# Side-chain replacements in a nanobody against a Ramlibacter toxin

The target was a type II toxin-antitoxin system RelE/ParE family toxin from Ramlibacter.

Target sequence: MSRVRLDAAARAEFLHEVLYYETVQRGLGRKFRESIDTAVERLLRVPDSGRPEDLDCRRIRVEGFPFSLVYRVEARETVIYAVRNDARQPGYWLERAK

Starting nanobody, numbered sequentially: QVQLVESGGGSVQAGGSLRLSCAASGSLFDFIVVGWFRQAPGKEREGVAALRVLFGITYYANSVKGRFTVSLDNAKNTVYLQMNSLKPEDTALYYCAAVEDWVRGVLGPDSYDYWGQGTQVTVSA

Folding the sequences together gives this model.
Amino acid sequence: MSRVRLDAAARAEFLHEVLYYETVQRGLGRKFRESIDTAVERLLRVPDSGRPEDLDCRRIRVEGFPFSLVYRVEARETVIYAVRNDARQPGYWLERAK
Amino acid sequence: QVQLVESGGGSVQAGGSLRLSCAASGSLFDFIVVGWFRQAPGKEREGVAALRVLFGITYYANSVKGRFTVSLDNAKNTVYLQMNSLKPEDTALYYCAAVEDWVRGVLGPDSYDYWGQGTQVTVSA
Repeated sequence: MSRVRLDAAARAEFLHEVLYYETVQRGLGRKFRESIDTAVERLLRVPDSGRPEDLDCRRIRVEGFPFSLVYRVEARETVIYAVRNDARQPGYWLERAK
Repeated sequence: QVQLVESGGGSVQAGGSLRLSCAASGSLFDFIVVGWFRQAPGKEREGVAALRVLFGITYYANSVKGRFTVSLDNAKNTVYLQMNSLKPEDTALYYCAAVEDWVRGVLGPDSYDYWGQGTQVTVSA
């Protein structure tokens, strides 16, 4: 497995949060992006390490921020279905993964 | 659909310089990595340089390190490849490529989804 892709909705969440954190404090969007990159590199190395979720998805924490990546290992790639704020309702992303 | 268009190719004598440009029809910030590749006749396409868009981190093949520089101009939505101290071995068709995903091997052509049509660089002895 050599690729991690953001689902379209997850990409929108990711870009929104990078921009949001940059408005909170200059450079914070960059730090958020760095924490996402670190989490994704972990997925590339150890895709099965995440906590199980519905629809054969898994969840891994984003260090330093109240976010998790919800993902599923698929035939040719790993797909991230949510860049989930931990305060959001469980399962709001399920339609993306069906 | 994103389109990538290269320009700036041409003929130059060994020791000379050229600057290639890659323009995107959409925002370059939609990409995680933009890369430059080249293919000489009878050879496989090889990675030359790559740039992680948001952080500006650059990667170079050993054969061009110290001679080539990849950069991004946000205002013009354009990525450049500055090629200095050109050698006849640099003669090739040069391609701009991009990907929206995290990939291993940013200099590997299989990692990229979007490709330009290429611009020819010819370096004479």

Every structure and effect described here comes from computational prediction, not measurement.

## 1. Phe55Lys

Phe55Lys, in CDR2, made the modelled interaction stronger and became the baseline. Phenylalanine had rested against Arg30, Arg33 and Glu34 on a target helix. Lysine instead formed salt bridges with Asp37 and Glu41 and a hydrogen bond to Thr38. A positive charge probably suited this acidic stretch better than an aromatic ring.

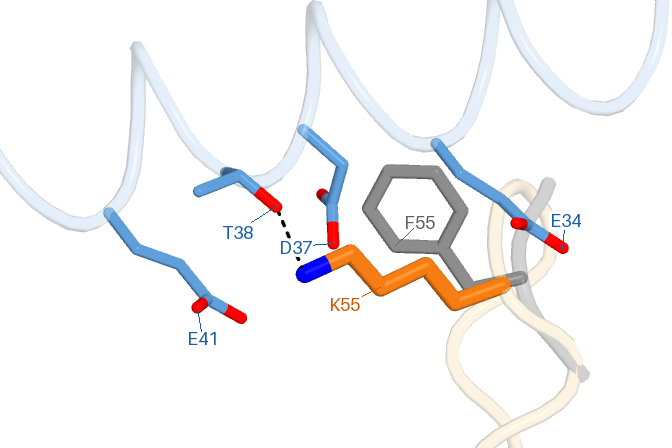
Phe55Lys beside target Glu34, Asp37, Thr38 and Glu41, with the old side chain gray, the new one orange and the target's residues blue. In every panel, a dashed line is a polar contact in that particular model; a bond that most other predictions lack is treated as absent in the text.

## 2. Val99Asp and Trp102Met

The CDR3 replacements Val99Asp and Trp102Met gave a far poorer predicted binder, with no reliable placement on the target. Val99 had only grazed target Arg3, whereas Trp102 had packed against target Leu6 and Val40 and hydrogen-bonded to Asp37. Losing tryptophan was the likelier cause, though either change could have contributed.

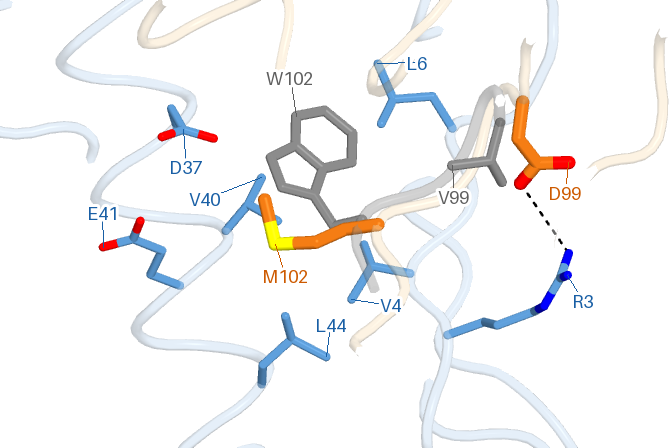
Val99Asp and Trp102Met with target Arg3, Leu6, Asp37 and Val40.

## 3. Lys55Gly and Trp102Tyr

With Lys55Gly and Trp102Tyr, the modelled interaction became much weaker. Glycine gave up the salt bridges to target Asp37 and Glu41. Tyrosine kept tryptophan's main contacts, including the backbone bond to target Val4, so the lost charge may have mattered, as may the smaller ring.

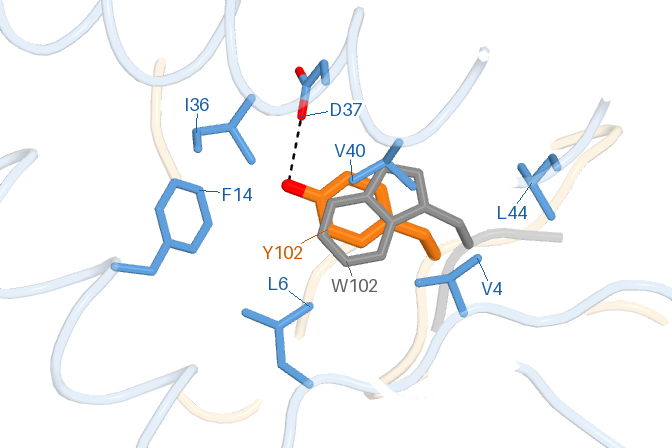
Trp102Tyr among target Val4, Leu6, Asp37 and Val40.

## 4. Asp101Trp and Trp102Phe

The mutant carrying Asp101Trp and Trp102Phe was expected to be a much weaker binder. Its position on the target was uncertain. Asp101 had formed a salt bridge with target Arg3, which tryptophan cannot do, and phenylalanine lacks the ring NH that can donate a hydrogen bond to target Asp37.

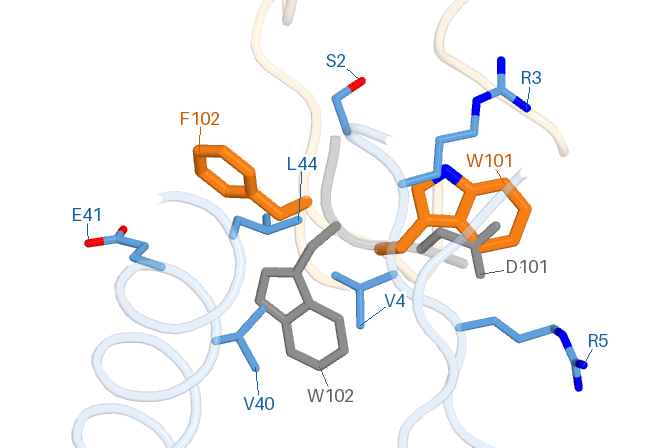
Asp101Trp and Trp102Phe near target Arg3, Arg5 and Val40.

## 5. Leu54Phe and Asp101Arg

Leu54Phe and Asp101Arg left predicted binding about the same, and neither was kept. In CDR2, Phe54 retained leucine's contacts with target Arg33 and Asp37 and also reached Phe14. Arg101 still lay along the target strand, but put a like charge beside Arg3 where a salt bridge had been. Added packing may have offset that cost, or the bridge may have been dispensable.

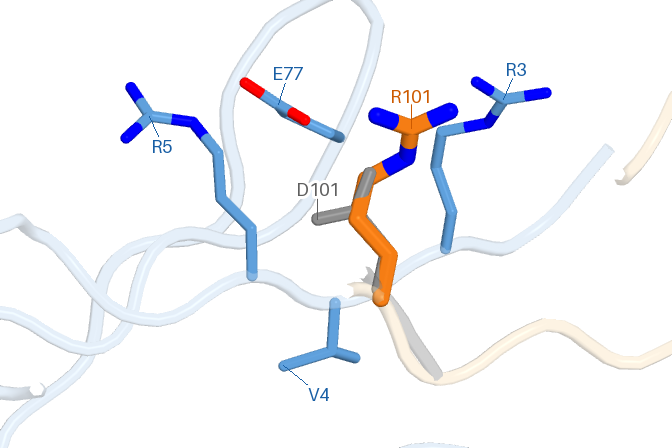
Asp101Arg alongside target Arg3, Val4, Arg5 and Glu77.

## 6. Trp102Gln

Trp102Gln alone made a far poorer predicted binder, for which no dependable pose emerged. Glutamine can donate a hydrogen bond, but offers little nonpolar surface to target Leu6 and Val40. This single replacement suggested that tryptophan's broad ring helped anchor the nanobody.

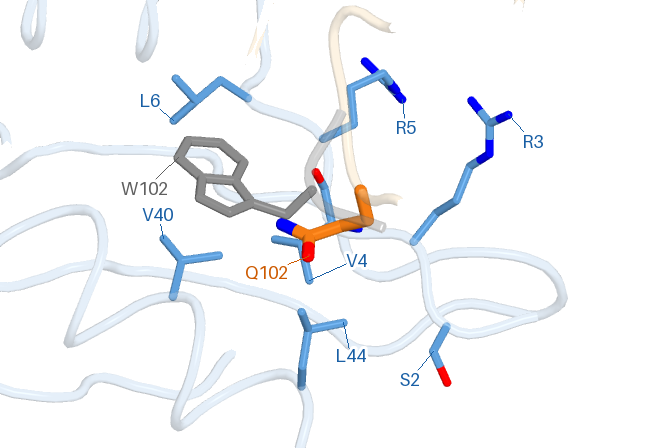
Trp102Gln laid onto the baseline pose, near target Val4, Leu6, Val40 and Leu44.

## 7. Asp101Gln and Tyr112Glu

The modelled interaction weakened sharply with Asp101Gln and Tyr112Glu, both in CDR3. No trustworthy complex was predicted. Glutamine removed the charge paired with target Arg3, but mutant 5 had tolerated losing that bridge. Tyr112 had only brushed Arg3, so the contacts did not readily explain the drop.

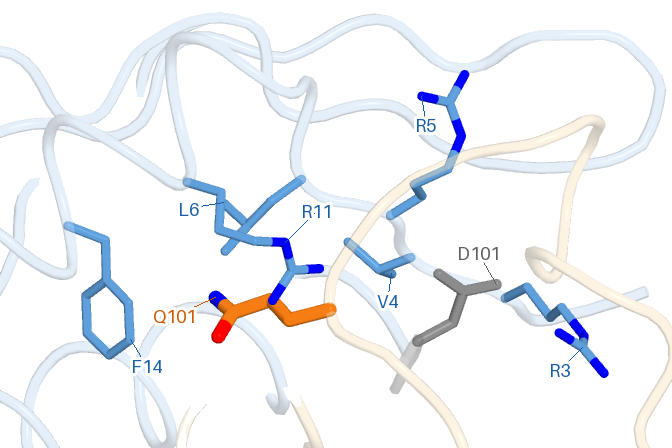
Asp101Gln laid onto the baseline pose, beside target Arg3, Arg5 and Arg11.

## 8. Phe29Asn and Leu54Asp

Combining Phe29Asn in CDR1 with Leu54Asp produced a much poorer predicted binder. Its placement was unresolved. Phe29 had made only marginal contact with target Arg33, while Leu54 had leaned on Arg33 and Asp37. Aspartate may have sacrificed that packing and repelled Asp37.

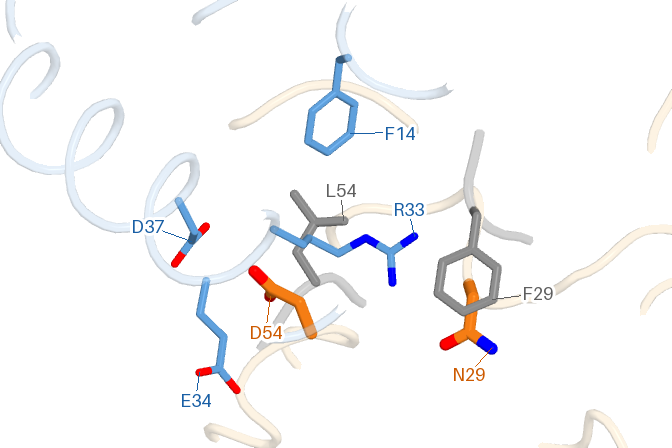
Phe29Asn and Leu54Asp near target Phe14, Arg33, Glu34 and Asp37.

## 9. Glu100Tyr

Glu100Tyr, in CDR3, made no real difference to the modelled interaction, and the baseline stayed. Glu100 had shared a backbone hydrogen bond with target Arg11, whereas tyrosine made no lasting contact. The binder's Asp101 gained packing against target Val4. The Arg11 bond therefore seemed to matter little.

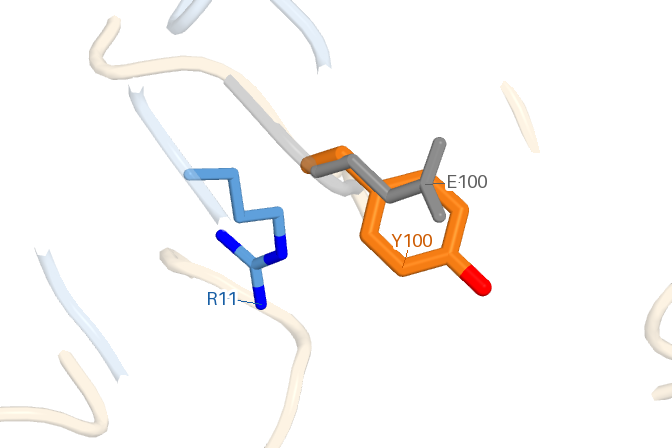
Glu100Tyr with target Arg11.

## 10. Leu54Ser and Trp102Val

Leu54Ser with Trp102Val was expected to be a far weaker binder, and the model could not place it convincingly. Both replacements shrank side chains that had packed against the target, one at Arg33 and Asp37, the other at Leu6 and Val40. Too little contact surface probably remained.

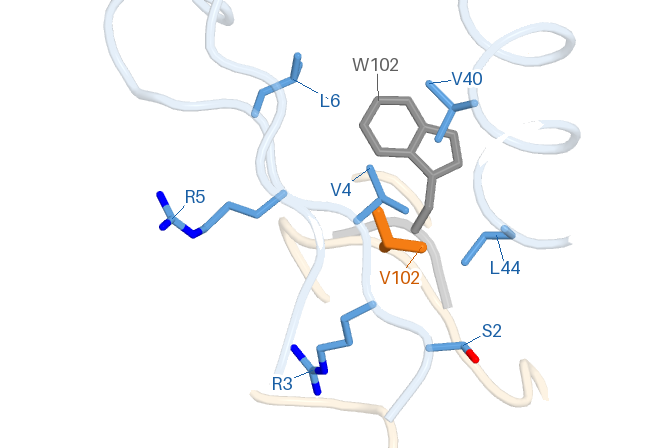
Trp102Val laid onto the baseline pose, near target Val4, Leu6, Val40 and Leu44.

## 11. Asp101Glu and Trp102Tyr

After Asp101Glu and Trp102Tyr, the modelled interaction was much weaker. The pose was unreliable, although both replacements were conservative. Glutamate kept the charge facing target Arg3 but lengthened its reach, and tyrosine offered a smaller ring to Leu6 and Val40. As in mutant 3, tyrosine may have been an inadequate substitute, though it was never tested alone.

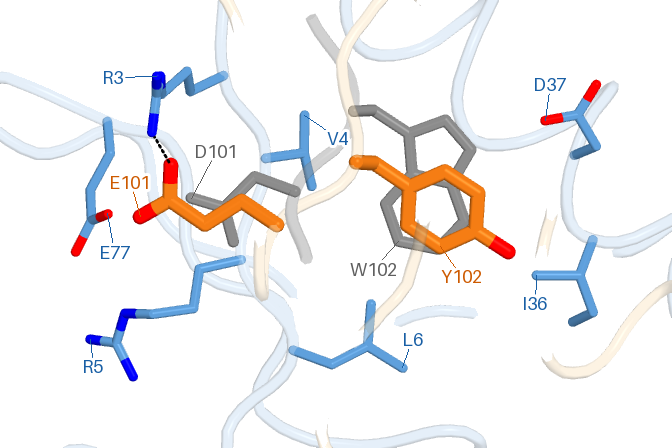
Asp101Glu and Trp102Tyr with target Arg3, Arg5, Leu6 and Asp37.

## 12. Arg104Asp and Asp110Glu

The CDR3 pair Arg104Asp and Asp110Glu gave a better predicted binder, which became the baseline. Arg104 had lain against target Leu44. Aspartate instead engaged the target's N-terminus, packing against Met1 and Ser2 and hydrogen-bonding to Ser2's backbone and side chain. Position 110 moved from grazing target Arg3 to packing against Met1. Together they plausibly extended the loop's hold beyond the strand.

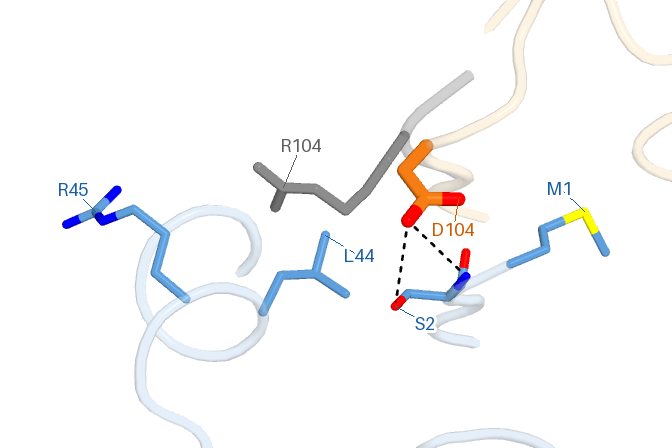
Arg104Asp with target Met1, Ser2, Leu44 and Arg45.

## 13. Leu54Lys and Asp104Tyr

Leu54Lys and Asp104Tyr weakened the modelled interaction greatly, leaving no credible pose. Lysine put a positive charge where leucine had touched target Arg33. Bulky tyrosine replaced the short acid that had hydrogen-bonded to target Ser2. Either could have disrupted the fit.

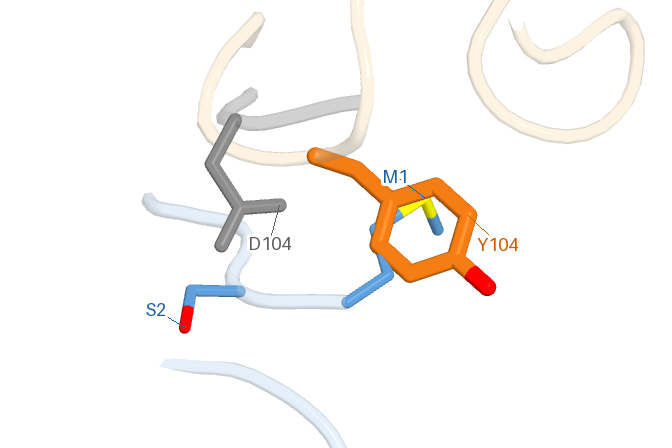
Asp104Tyr laid onto the baseline pose, beside target Met1 and Ser2.

## 14. Trp102Met

On its own, Trp102Met was a poorer predicted binder. Methionine kept the backbone bond to target Val4 and packed against Val40, Glu41 and Leu44, but lost Leu6, Ile36 and the hydrogen bond to Asp37. New salt bridges from the binder's Arg52 to target Asp37 and Glu41 did not make up the difference. A flexible nonpolar chain apparently did only part of tryptophan's job.

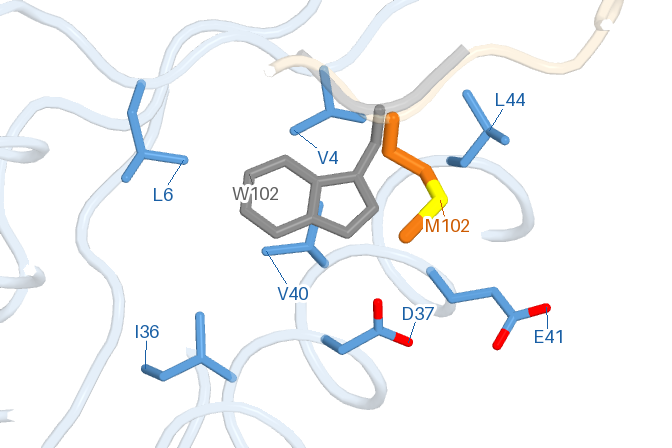
Trp102Met among target Leu6, Ile36, Asp37, Val40, Glu41 and Leu44.

## 15. Asp30Glu

Predicted binding was essentially unchanged by Asp30Glu in CDR1, which was not carried forward. Aspartate had skimmed target Arg11 and Leu15, and glutamate skimmed only Arg11. Lengthening an acid at the rim of the interface seemed to offer little.

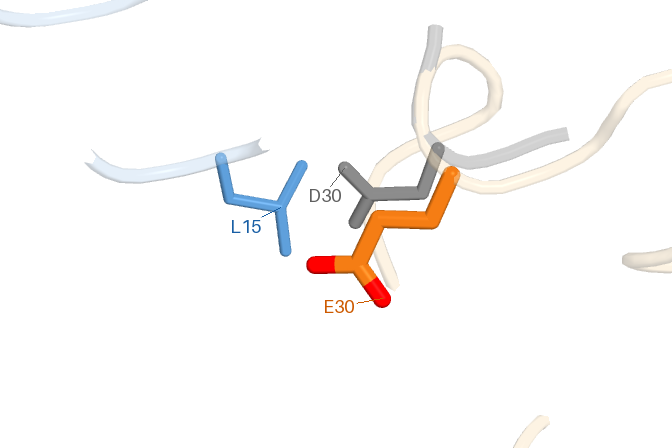
Asp30Glu near target Leu15.

## 16. Arg52Lys and Ile57Thr

With Arg52Lys and Ile57Thr in CDR2, the modelled interaction grew stronger, and this mutant became the baseline. Neither old residue had held a steady contact in the previous baseline, nor did Thr57. Lys52 formed a salt bridge with target Glu41, while the binder's Lys55 gave up that partner and packed against Glu34. The lysines may have shared the acidic helix more effectively, although threonine's role was not separated.

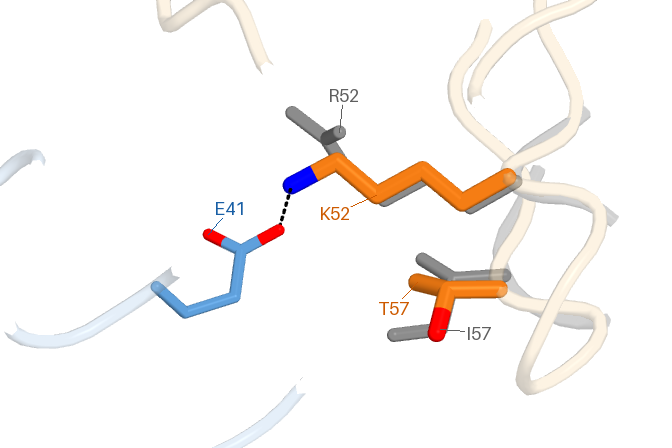
Arg52Lys and Ile57Thr with target Glu41.

## 17. Val99Gln and Trp102Arg

A far poorer predicted binder resulted from Val99Gln and Trp102Arg. It had no well-defined position on the target. Val99 had been peripheral, but Trp102 had packed against target Leu6, Val40, Glu41 and Leu44. Arginine's charge probably suited that largely nonpolar patch badly, despite the acids nearby.

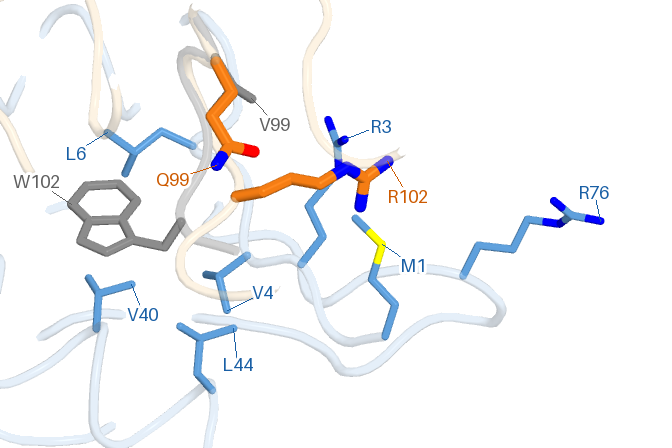
Val99Gln and Trp102Arg laid onto the baseline pose, near target Arg3, Leu6, Val40 and Leu44.

## 18. Ser111Leu

The CDR3 mutant Ser111Leu was expected to be a weaker binder. Leucine preserved the backbone hydrogen bond with target Arg3 and added packing against Met1, but the binder's Asp104 lost its bond to the side chain of target Ser2. The extra bulk may have disturbed the fit around the N-terminus.

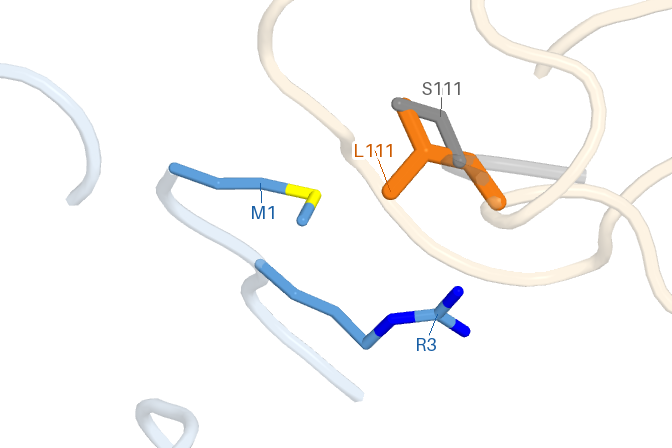
Ser111Leu beside target Met1 and Arg3.

## 19. Phe29Ser and Gly105Arg

Phe29Ser and Gly105Arg strengthened the modelled interaction, and both were kept. Serine, like phenylalanine, only grazed target Arg33. In CDR3, Arg105 packed against target Met1, where glycine had made no steady contact. The binder's Leu54 gained a backbone hydrogen bond with target Arg30 and packing against Glu34, while Lys55 lost its Asp37 packing and Thr38 hydrogen bond. Either the added Met1 contact or the CDR2 shift could have supplied the gain.

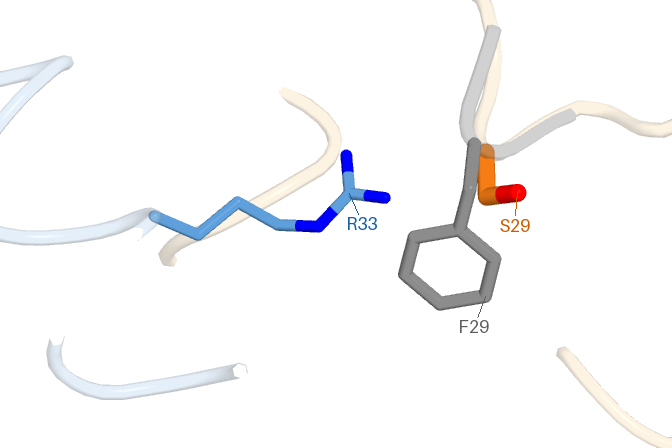
Phe29Ser with target Arg33.

## What the predictions favored

Mutant 19 was the best design overall and a far better predicted binder than the starting nanobody. It carried Phe29Ser, Arg52Lys, Phe55Lys, Ile57Thr, Arg104Asp, Gly105Arg and Asp110Glu.

Final sequence: QVQLVESGGGSVQAGGSLRLSCAASGSLSDFIVVGWFRQAPGKEREGVAALKVLKGTTYYANSVKGRFTVSLDNAKNTVYLQMNSLKPEDTALYYCAAVEDWVDRVLGPESYDYWGQGTQVTVSA

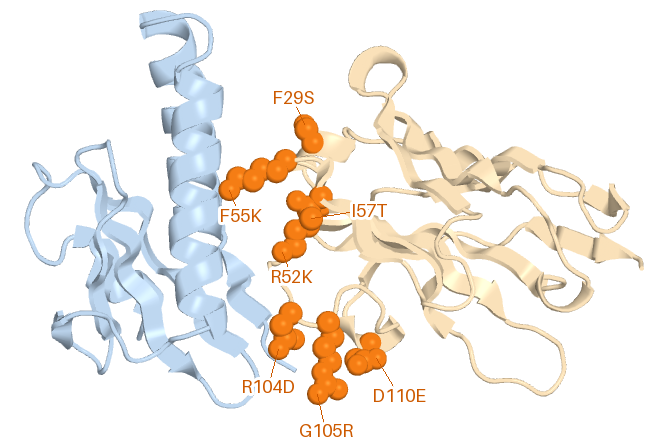
The final complex, with the target pale blue, the binder pale orange and side chains that differ from the start shown as orange spheres.

The predictions favored tryptophan at binder position 102, covering target Leu6, Val40 and Leu44 while hydrogen-bonding to Asp37 and the Val4 backbone. Along the target's acidic helix, they favored lysines at 52 and 55, paired with Glu41 and Asp37, beside a sizeable nonpolar residue at 54.

At the target's N-terminus, the preferred arrangement had a short acid at 104 bonding to Ser2, with Arg105 and Glu110 against Met1. The binder's Asp101 and Asp113 met target Arg3, although the charge at 101 was not shown to be essential. Positions 30 and 100 tolerated the changes tried.

The predictions argued most clearly against replacing Trp102, and also against leucine's bulk at 111. Polar or charged residues at 54 and tyrosine at 104 were disfavored too, though only in combination with other replacements.